# Antibody variants against a PilZ domain-containing protein

The binder covers a surface made mostly of β-strands, edged by loops, on a PilZ domain-containing protein from Gammaproteobacteria. Charged side chains lie there alongside leucines, isoleucines and valines.

Target sequence: MQTTARQYEEKRNFIRMNVDTGITFTKMGGQERHEARCRNLSGAGMLLETKKKLSAGERLRVNIPSDGPNFSPLNATVEVIRVDAIPDLHKFIVGVVIRQIEN

The binder is an antibody Fv, starting from: VH: EVQLVESGGGLVQPGGSLRLSCAASGFTISKYDMNWVRQAPGKGLEWVGQIDSKAFEGTTHYAESVKGRFTISRDDSKNSLYLQMNSLKTEDTAVYYCARLNTFPFGAKSYWGQGTTVTVSS VL: DIVMTQTPLSLSVTPGQPASISCKSSQSLQRLDDNNQLNWVLQKPGQSPQRLIYEASNRDSGVPDRFSGSGSGTDFTLKISRVEAEDVGVYYCMQSYSPPTFGQGTKLEIK

Backbone model:
């Protein structure tokens, strides 16, 4: 319990450090890469900005590329829980929860 | 240190054209959404338009008051942003600012240039 | 477009006294969770604008802690706990929920 909570907090801090660059994702079962930017990290999860329309319940593989030579890329499986459209910019804000982080 | 430097302002007649430039230094301009904001003499700030980051294919967006007359572009090799203004009207008279307004990446700072003055009059 | 309405439009404050500026939006600026896309921007006399507050309540680095932002949805407030001479200028709220729009501005003066 305590070790799991510490690991989660360390992964969240890593994501914050690496959001200076764009992130990419693919839908589970798909191979097409899509662009996103991380807007916020909070206790409720991660908010992503993307041009790709998504639906609640979808699972995504998210890739957070290395910000420099001292950091490894991070891959995570996330689940879409909410979608908010920005029609005038043809973009979506997507709330996701992190389900699994790959080593 | 980050700097945004606008240039190209001047006096122009109604119906004329003018091209503004914004040279960015201290950051890679294509990683961010970039904006033009203007301020008419004695008035408040008015958003003019935005070009999205390269990750979002450089899509452009405009205020209704300038749509169809103004065009935003970016030259990544010169790290520069441009505003092409056509069919200018007297109400386009303003100081024009180049700005990075969004908080992407998370916690990123906002930056504004010093502005360049456009005067549209007979 | 989202309309941003500021009150008051002008404010004259004795040094050391508090100041409060209200900003109302024509629609909610709240994203998922408590993320509110509301910013406060200050333009000091003869200077370019500079952001003070982002996401309704987060101070930019270098902004004194006497500045605080609050509110959610459609109602937002900027407070200055003790006004100093260097705080003179025009304060704008700006929404970043959609293509940005600004309030009319609130001119802060020392009396």
């Amino acid at each position: 319990m305590q070790t799991t909570a510490r690991q989660y907090e360390e992964k969240r801090n890593f994501i914050r450090m690496n959001v200076d660059t764009g992130i990419t994702f693919t839908k589970m079962g798909g191979q097409e890469r899509h662009e996103a930017r991380c807007r916020n990290l909070s206790g409720a999860g991660m908010l992503l900005e993307t041009k790709k329309k998504l639906s609640a319940g979808e699972r995504l593989r998210v890739n957070i590329p290395s910000d420099g030579p001292n950091f490894s890329p991070l891959n995570a499986t996330v689940e879409v829980i909410r979608v908010d459209a920005i029609p005038d910019l043809h973009k979506f804000i997507v709330g996701v929860v992190i389900r699994q982080i790959e080593n | 240190e980050v700097q945004l430097v606008e240039s190209g302002g001047g006096l122009v007649q109604p119906g004329g054209s003018l091209r503004l430039s914004c040279a960015a230094s201290g950051f890679t301009i294509s990683k961010y959404d970039m904006n033009w904001v203007r301020q008419a003499p004695g008035k408040g700030l008015e958003w003019v338009g935005q070009i999205d980051s390269k990750a979002f294919e450089g899509t452009t967006h405009y205020a209704e008051s300038v749509k169809g007359r103004f065009t935003i572009s970016r030259d990544d090799s010169k790290n520069s942003l441009y505003l092409q203004m056509n069919s200018l009207k007297t109400e386009d008279t303003a100081v024009y600012y180049c700005a990075r307004l969004n908080t992407f990446p998370f916690g990123a700072k906002s930056y504004w240039g010093q502005g360049t003055t456009v005067t549209v009059s007979s | 477009d989202i309309v941003m309405t500021q009150t008051p439009l002008s404010l004259s404050v004795t040094p050391g006294q508090p100041a409060s500026i209200s900003c109302k939006s024509s629609q909610s600026l709240q994203r998922l969770d408590d993320n509110n896309q509301l910013n406060w921007v200050l333009q000091k006399p003869g200077q370019s604008p500079q952001r003070l507050i982002y996401e309704a309540s987060n101070r930019d680095s270098g902004v004194p802690d006497r500045f605080s932002g609050s509110g959610s949805g459609t109602d937002f407030t900027l407070k200055i706990s003790r006004v100093e001479a260097e705080d003179v200028g025009v304060y704008y709220c700006m929404q970043s929920y959609s293509p940005p729009t600004f309030g009319q501005g609130t001119k802060l003066e020392i009396k």

Binder residues are marked VH or VL, and numbering runs sequentially along each chain instead of following an antibody scheme. Every structure, and every gain, loss or lack of change, is estimated by computation rather than measured.

## CDR-H2 and target Lys51

The first design carries VH F56Y. In the starting design, this CDR-H2 phenylalanine rests against target Ala36, Arg37, Glu49, Thr50, Lys51 and Lys91. Computed binding goes down. The variant has no reliable pose, but the added hydroxyl may be hard to fit into such close surroundings.

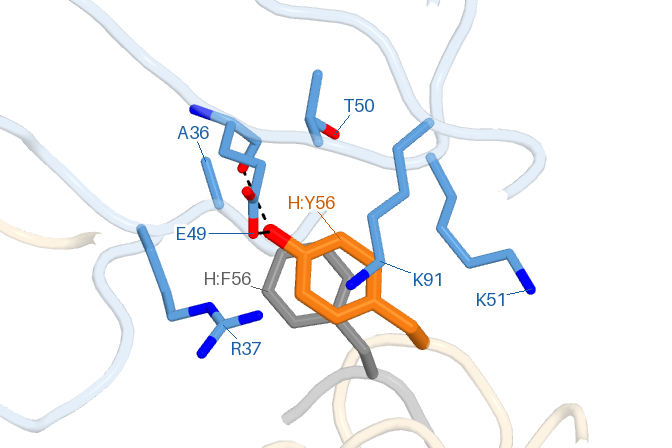
VH F56Y near target Arg37, Glu49, Lys51 and Lys91, with the old side chain gray, the new one orange and target residues blue. Throughout, dashed lines are the polar contacts of just the one model drawn; the text follows the consensus of the predictions, so the two can differ.

VH T59Q replaces a CDR-H2 threonine that hydrogen-bonds to target Lys51. The design ranks worse than the start, and its placement is uncertain. Glutamine can also form hydrogen bonds, but its polar group may reach too far for this one.

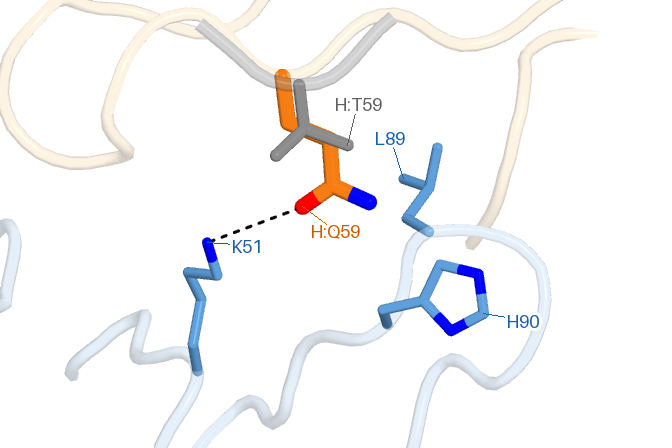
VH T59Q with target Lys51, Leu89 and His90.

## The central strands and flanking loops

The next design pairs VH F104S in CDR-H3 with VL L32F in CDR-L1. The phenylalanine lies against target Arg37, Cys38, Arg39 and Glu49, and the leucine against target Leu47, Arg82 and Val94. The predicted effect is strongly negative, with no dependable pose. Removing one ring could leave a gap and adding another could cause crowding, but the effects cannot be separated.

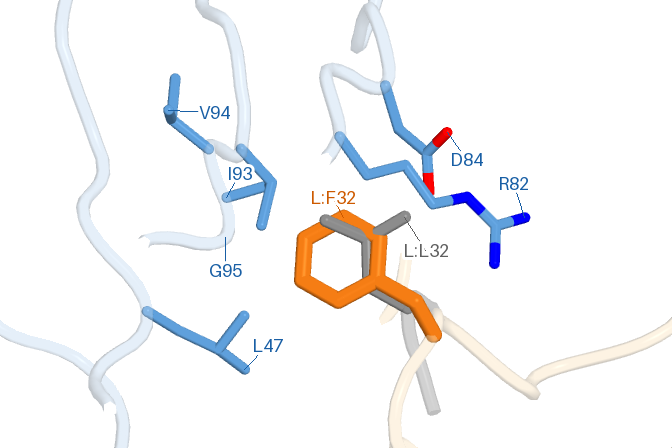
VL L32F among target Leu47, Arg82, Ile93 and Val94.

VH Y32F in CDR-H1 and VL S96D in CDR-L3 alter residues that only graze target Asp20 and Arg39, respectively. The design ranks about level with the start, and neither swap is kept. VH Phe32 makes no steady contact, VL Asp96 still only brushes target Arg39, and VH Phe104 loses touch with target Cys38. Both edited positions seem peripheral.

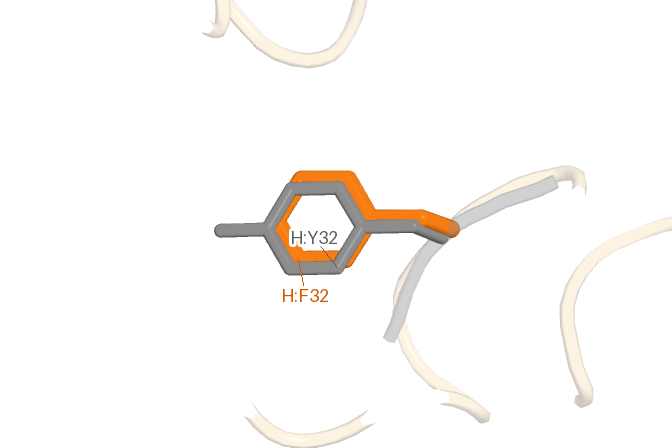
VH Y32F, with the old binder laid onto the new pose and no target residue near enough to draw.

VH P105F puts an aromatic ring in place of a CDR-H3 proline that touches target Val19 and Asp20. Computed binding is essentially unchanged, so proline stays. The phenylalanine keeps those contacts and reaches target Arg37, while VH Phe104 gains a backbone hydrogen bond to target Arg39 and packing against Leu47 and Ile93. VL Gln37 loses its hydrogen bond to target Arg39, so gains and losses may cancel.

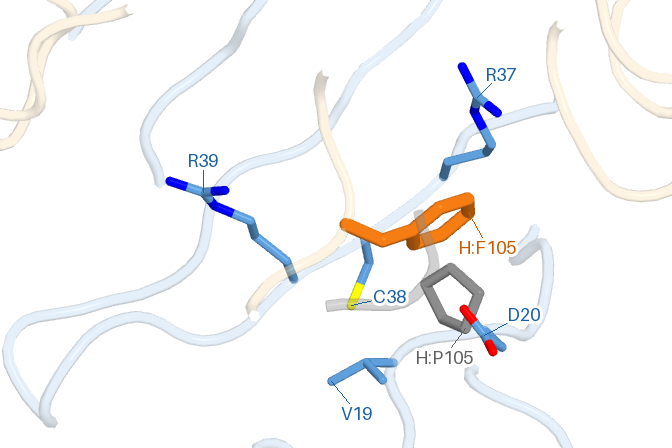
VH P105F beside target Val19, Asp20 and Arg37.

VH D52S removes a CDR-H2 carboxylate that forms a salt bridge with target Lys91. This design scores below the start and cannot be placed with confidence. A short, neutral serine is probably a poorer partner for the lysine in this version of the loop.

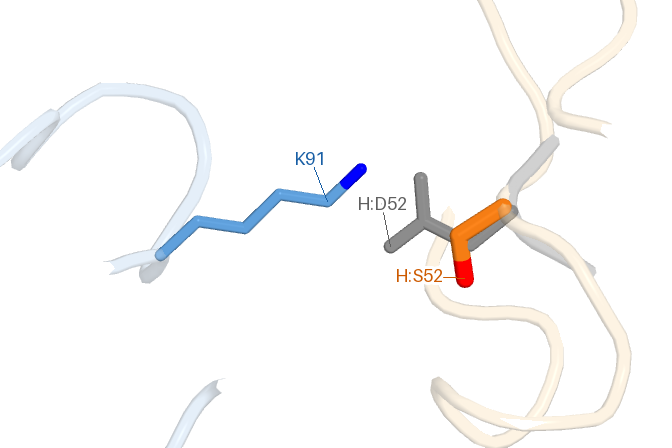
VH D52S and target Lys91.

VH F104R and VL L32Y return to the phenylalanine over target Arg37 to Arg39 and the leucine against target Leu47, Arg82 and Val94. Computed binding falls steeply, and no clear pose emerges. The new arginine may be repelled by the target's arginines, and tyrosine may be too large for the leucine's site. Either or both could be responsible.

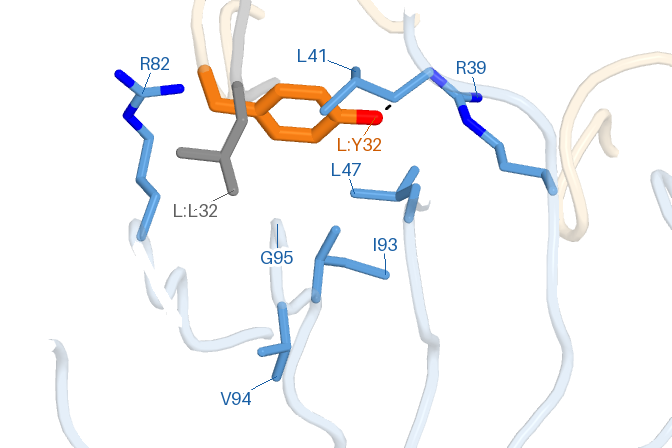
VL L32Y with target Leu41, Leu47, Arg82 and Val94.

In CDR-L3, VL P99N changes a proline that sits against target Asp88 and Leu89. The predicted effect is negative. No trustworthy structure is available, although a polar, more flexible asparagine would plausibly give up both nonpolar contact and loop rigidity.

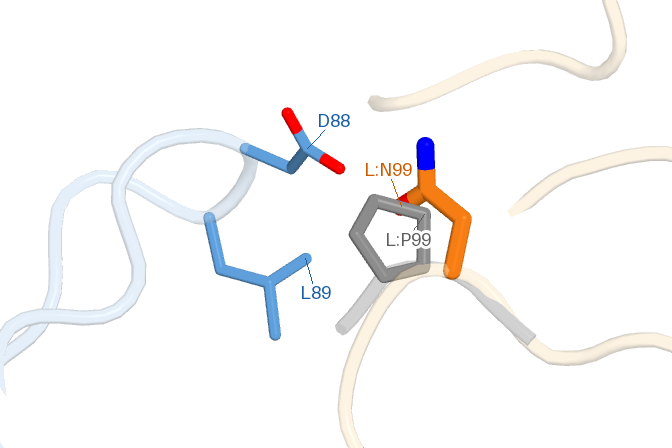
VL P99N next to target Asp88 and Leu89.

VL R31S shortens a CDR-L1 arginine that forms a salt bridge with target Asp84 and lies across Ile86 and Ile93. The design ranks far worse than the start, and its binding mode is unresolved. Serine removes both charge and bulk, and leaving the isoleucines uncovered may be costly.

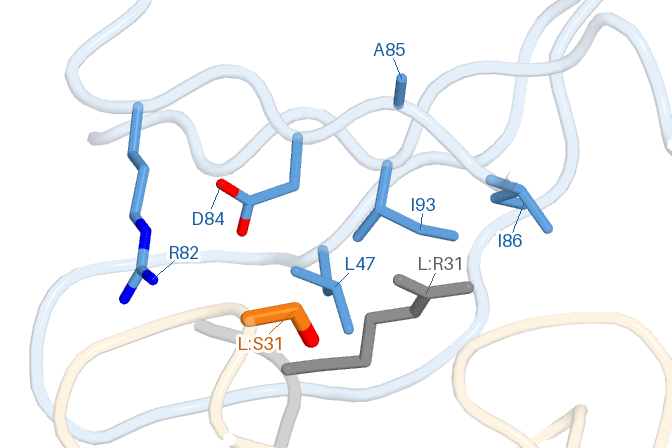
VL R31S near target Asp84, Ile86 and Ile93.

VH F104D changes only the CDR-H3 ring that contacts target Arg37, Cys38, Arg39 and Glu49. It scores far below the start, which remains the best design so far. No reliable pose is found. Aspartate could in principle pair with the arginines, so the result suggests that broad packing matters more here than a complementary charge. Target Glu49 may also repel it.

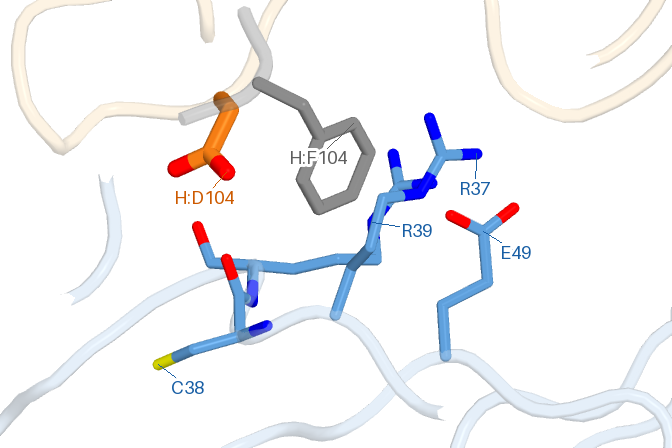
VH F104D laid onto the earlier design's pose, with target Arg37, Cys38, Arg39 and Glu49.

## The CDR-H2 edge and the interface rim

VH A55V and VH F56L change neighbours in CDR-H2. The alanine scarcely reaches target Glu35, while the phenylalanine contacts target Ala36, Arg37, Glu49, Thr50, Lys51 and Lys91. Computed binding goes up, and both swaps are carried forward. VH Val55 now covers target Glu35, Ala36 and Arg37, and VH Leu56 retains target Glu49, Thr50 and Lys51. The pair may share this surface more comfortably, though neither swap can be credited alone.

Elsewhere, VL Asp33 meets target Leu41 and VL Glu55 forms a salt bridge with target Arg39, which loses its hydrogen bond to VL Gln37. VH Glu57 trades its salt bridge with target Lys51 for packing. VH Asp52 loses its bridge to target Lys91, so that pairing appears dispensable in this arrangement.

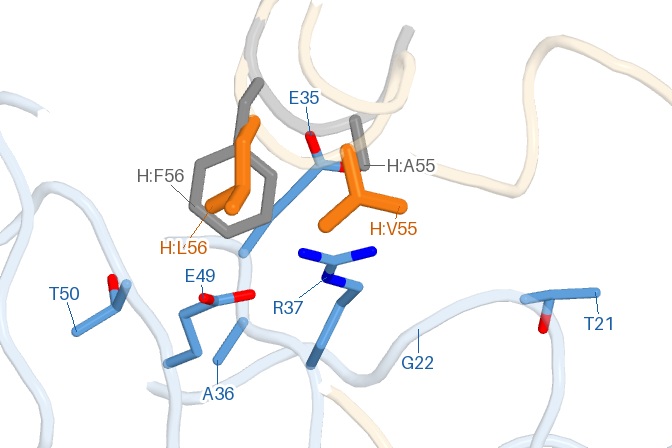
VH A55V and VH F56L with target Glu35, Ala36, Arg37, Glu49 and Thr50.

On this background, VH T59R replaces the threonine that still hydrogen-bonds to target Lys51. The design ranks far worse than the best design so far and lacks a convincing pose. Like glutamine, arginine may be too long, and it also brings positive charge close to a lysine.

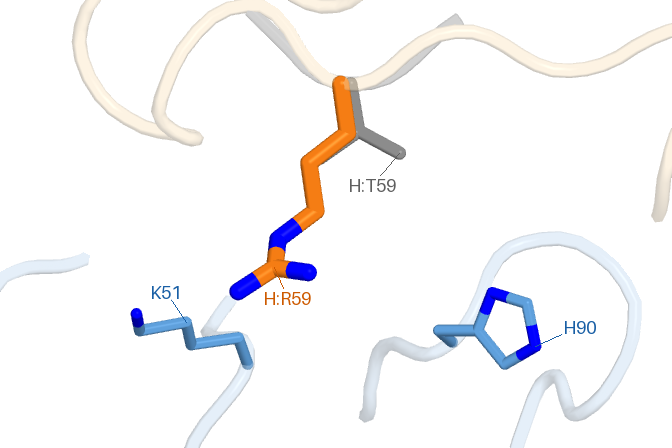
VH T59R beside target Lys51 and His90.

VH V55E puts an acid where valine touches target Glu35, Ala36 and Arg37. Computed binding goes down, and valine is retained. Of those partners, glutamate keeps only Arg37. VL Asp33 also leaves target Leu41, although VH Pro105 and VL Arg31 gain packing against target Asp20 and Asp84, respectively. Reduced packing at the swap and repulsion from target Glu35 are likely causes.

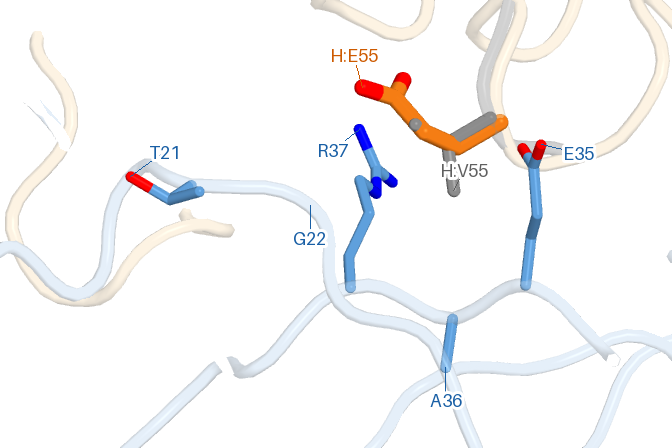
VH V55E facing target Glu35, Ala36 and Arg37.

Another design combines VH K31N in CDR-H1 with VL S98I in CDR-L3. The lysine forms a salt bridge with target Asp20, and the serine lightly contacts target Ile86 and Leu89. The predicted effect is large and negative, and the pose is uncertain. The lost charge pair, crowding by the new isoleucine, or both could explain it.

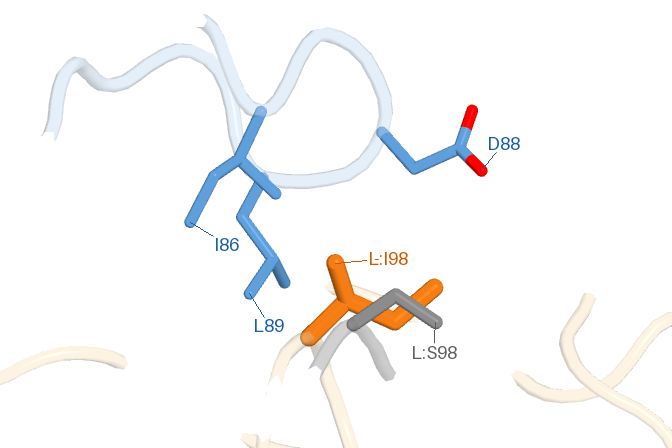
VL S98I laid onto the earlier design's pose, near target Ile86, Asp88 and Leu89.

## The CDR-L1 and CDR-H2 contact patches

VL R31Y exchanges the arginine that pairs with target Asp84 and covers Ile86 and Ile93 for a tyrosine. The design scores above the best design so far and takes its place. Tyrosine keeps the isoleucine contacts without the salt bridge. Taken with the serine result, this suggests that the position needs bulk more than charge.

Other shifts may contribute. VL Leu32 gains a backbone hydrogen bond to target Asp84, VL Asn35 meets target Leu47, and VH Ser53 hydrogen-bonds to target Arg37. VH Asp33 no longer sits near the like charge of target Glu49. Against these gains, VH Phe104 loses contact with target Glu49, and VH His61 loses a hydrogen bond to the backbone of target Asp88.

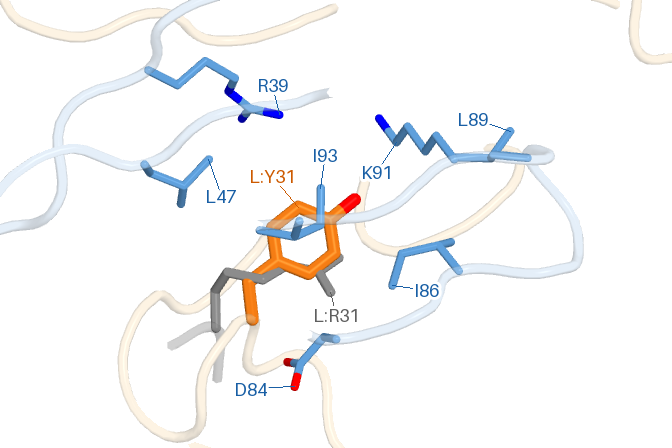
VL R31Y with target Asp84, Ile86 and Ile93.

With VL Tyr31 in place, VH V55K alters the valine that now rests on target Glu35 and Ala36. Computed binding drops sharply, and the swap is discarded. The variant has no dependable pose, even though lysine might have paired with target Glu35. Since glutamate also ranks worse here, the site seems to prefer a compact nonpolar group to a long side chain of either charge.

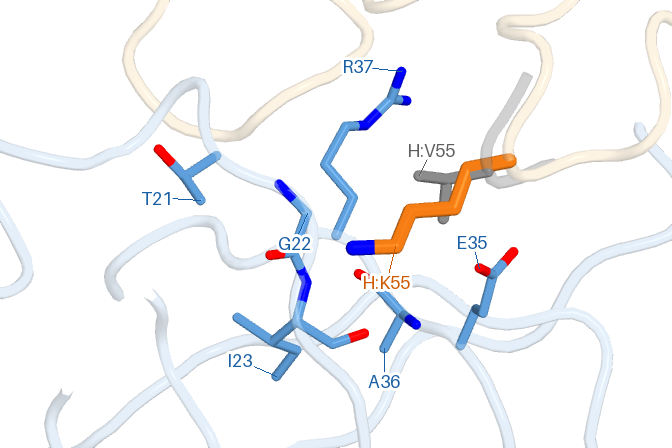
VH V55K laid onto the earlier design's pose, with target Gly22, Glu35, Ala36 and Arg37.

VL N35I replaces a CDR-L1 asparagine that lies against target Leu47. The predicted effect is positive, and the swap is kept. Isoleucine contacts target Leu41 instead, while VH Phe104 picks up target Leu47 and Glu49. VH Phe106 gains contact with target Arg39, and a hydrogen bond from VL Gln37 to that arginine is lost. A nonpolar side chain probably suits this leucine patch better than an amide, and the added CDR-H3 packing may help.

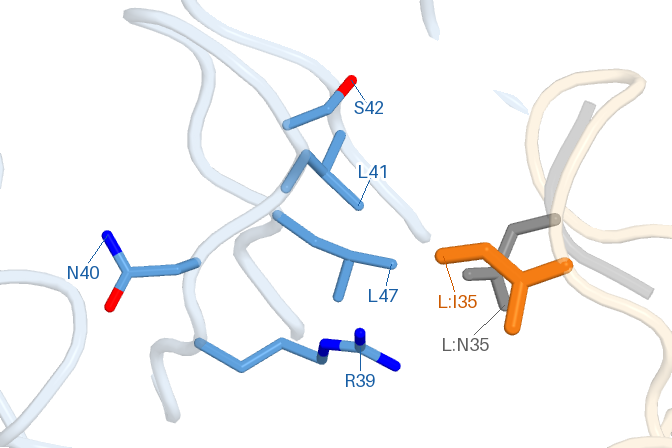
VL N35I near target Arg39, Leu41 and Leu47.

## The whole interface

The best design overall carries VH A55V, VH F56L, VL R31Y and VL N35I. It ranks far better than the start, and its interface is predicted with confidence.

Final sequence: VH: EVQLVESGGGLVQPGGSLRLSCAASGFTISKYDMNWVRQAPGKGLEWVGQIDSKVLEGTTHYAESVKGRFTISRDDSKNSLYLQMNSLKTEDTAVYYCARLNTFPFGAKSYWGQGTTVTVSS VL: DIVMTQTPLSLSVTPGQPASISCKSSQSLQYLDDINQLNWVLQKPGQSPQRLIYEASNRDSGVPDRFSGSGSGTDFTLKISRVEAEDVGVYYCMQSYSPPTFGQGTKLEIK

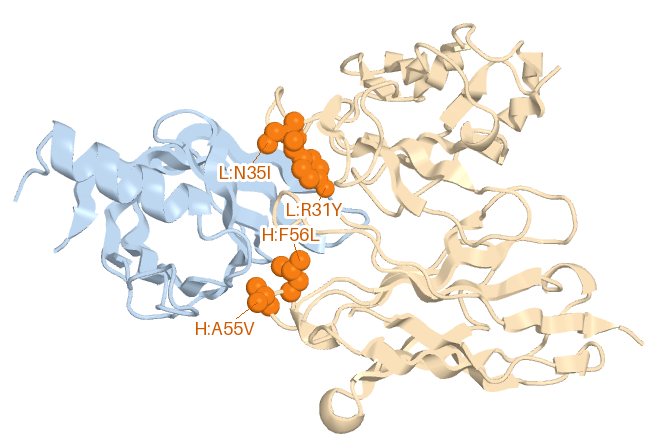
The final complex, with the target pale blue, the binder pale orange and side chains that differ from the start shown as orange spheres.

The predictions favor a binder that covers the target's strands with well-fitted nonpolar and aromatic side chains. At the centre, they favor the ring of VH Phe104 across target Arg37 to Arg39. In CDR-L1, they favor a large side chain such as VL Tyr31 over target Ile86 and Ile93, and a nonpolar VL Ile35 against target Leu41. VL Leu32 is also well packed, although its aromatic replacements are tested only alongside swaps of VH Phe104. In CDR-H2, the preferred pair is the aliphatic VH Val55 and Leu56.

Polar contacts surround this packing in the model. The short VH Thr59 hydrogen-bonds to target Lys51, while VH Asp33, VL Glu55 and VL Asp33 pair with target Arg37, Arg39 and Arg82, respectively, though no swap tests these salt bridges directly. The rankings also support keeping VH Asp52 and VL Pro99. They argue against long charged side chains at VH 55, tyrosine at VH 56, long side chains at VH 59, and small polar replacements at VH 104 or VL 31. A nearby opposite charge on the target is not, in these predictions, enough reason to give up a side chain that packs well.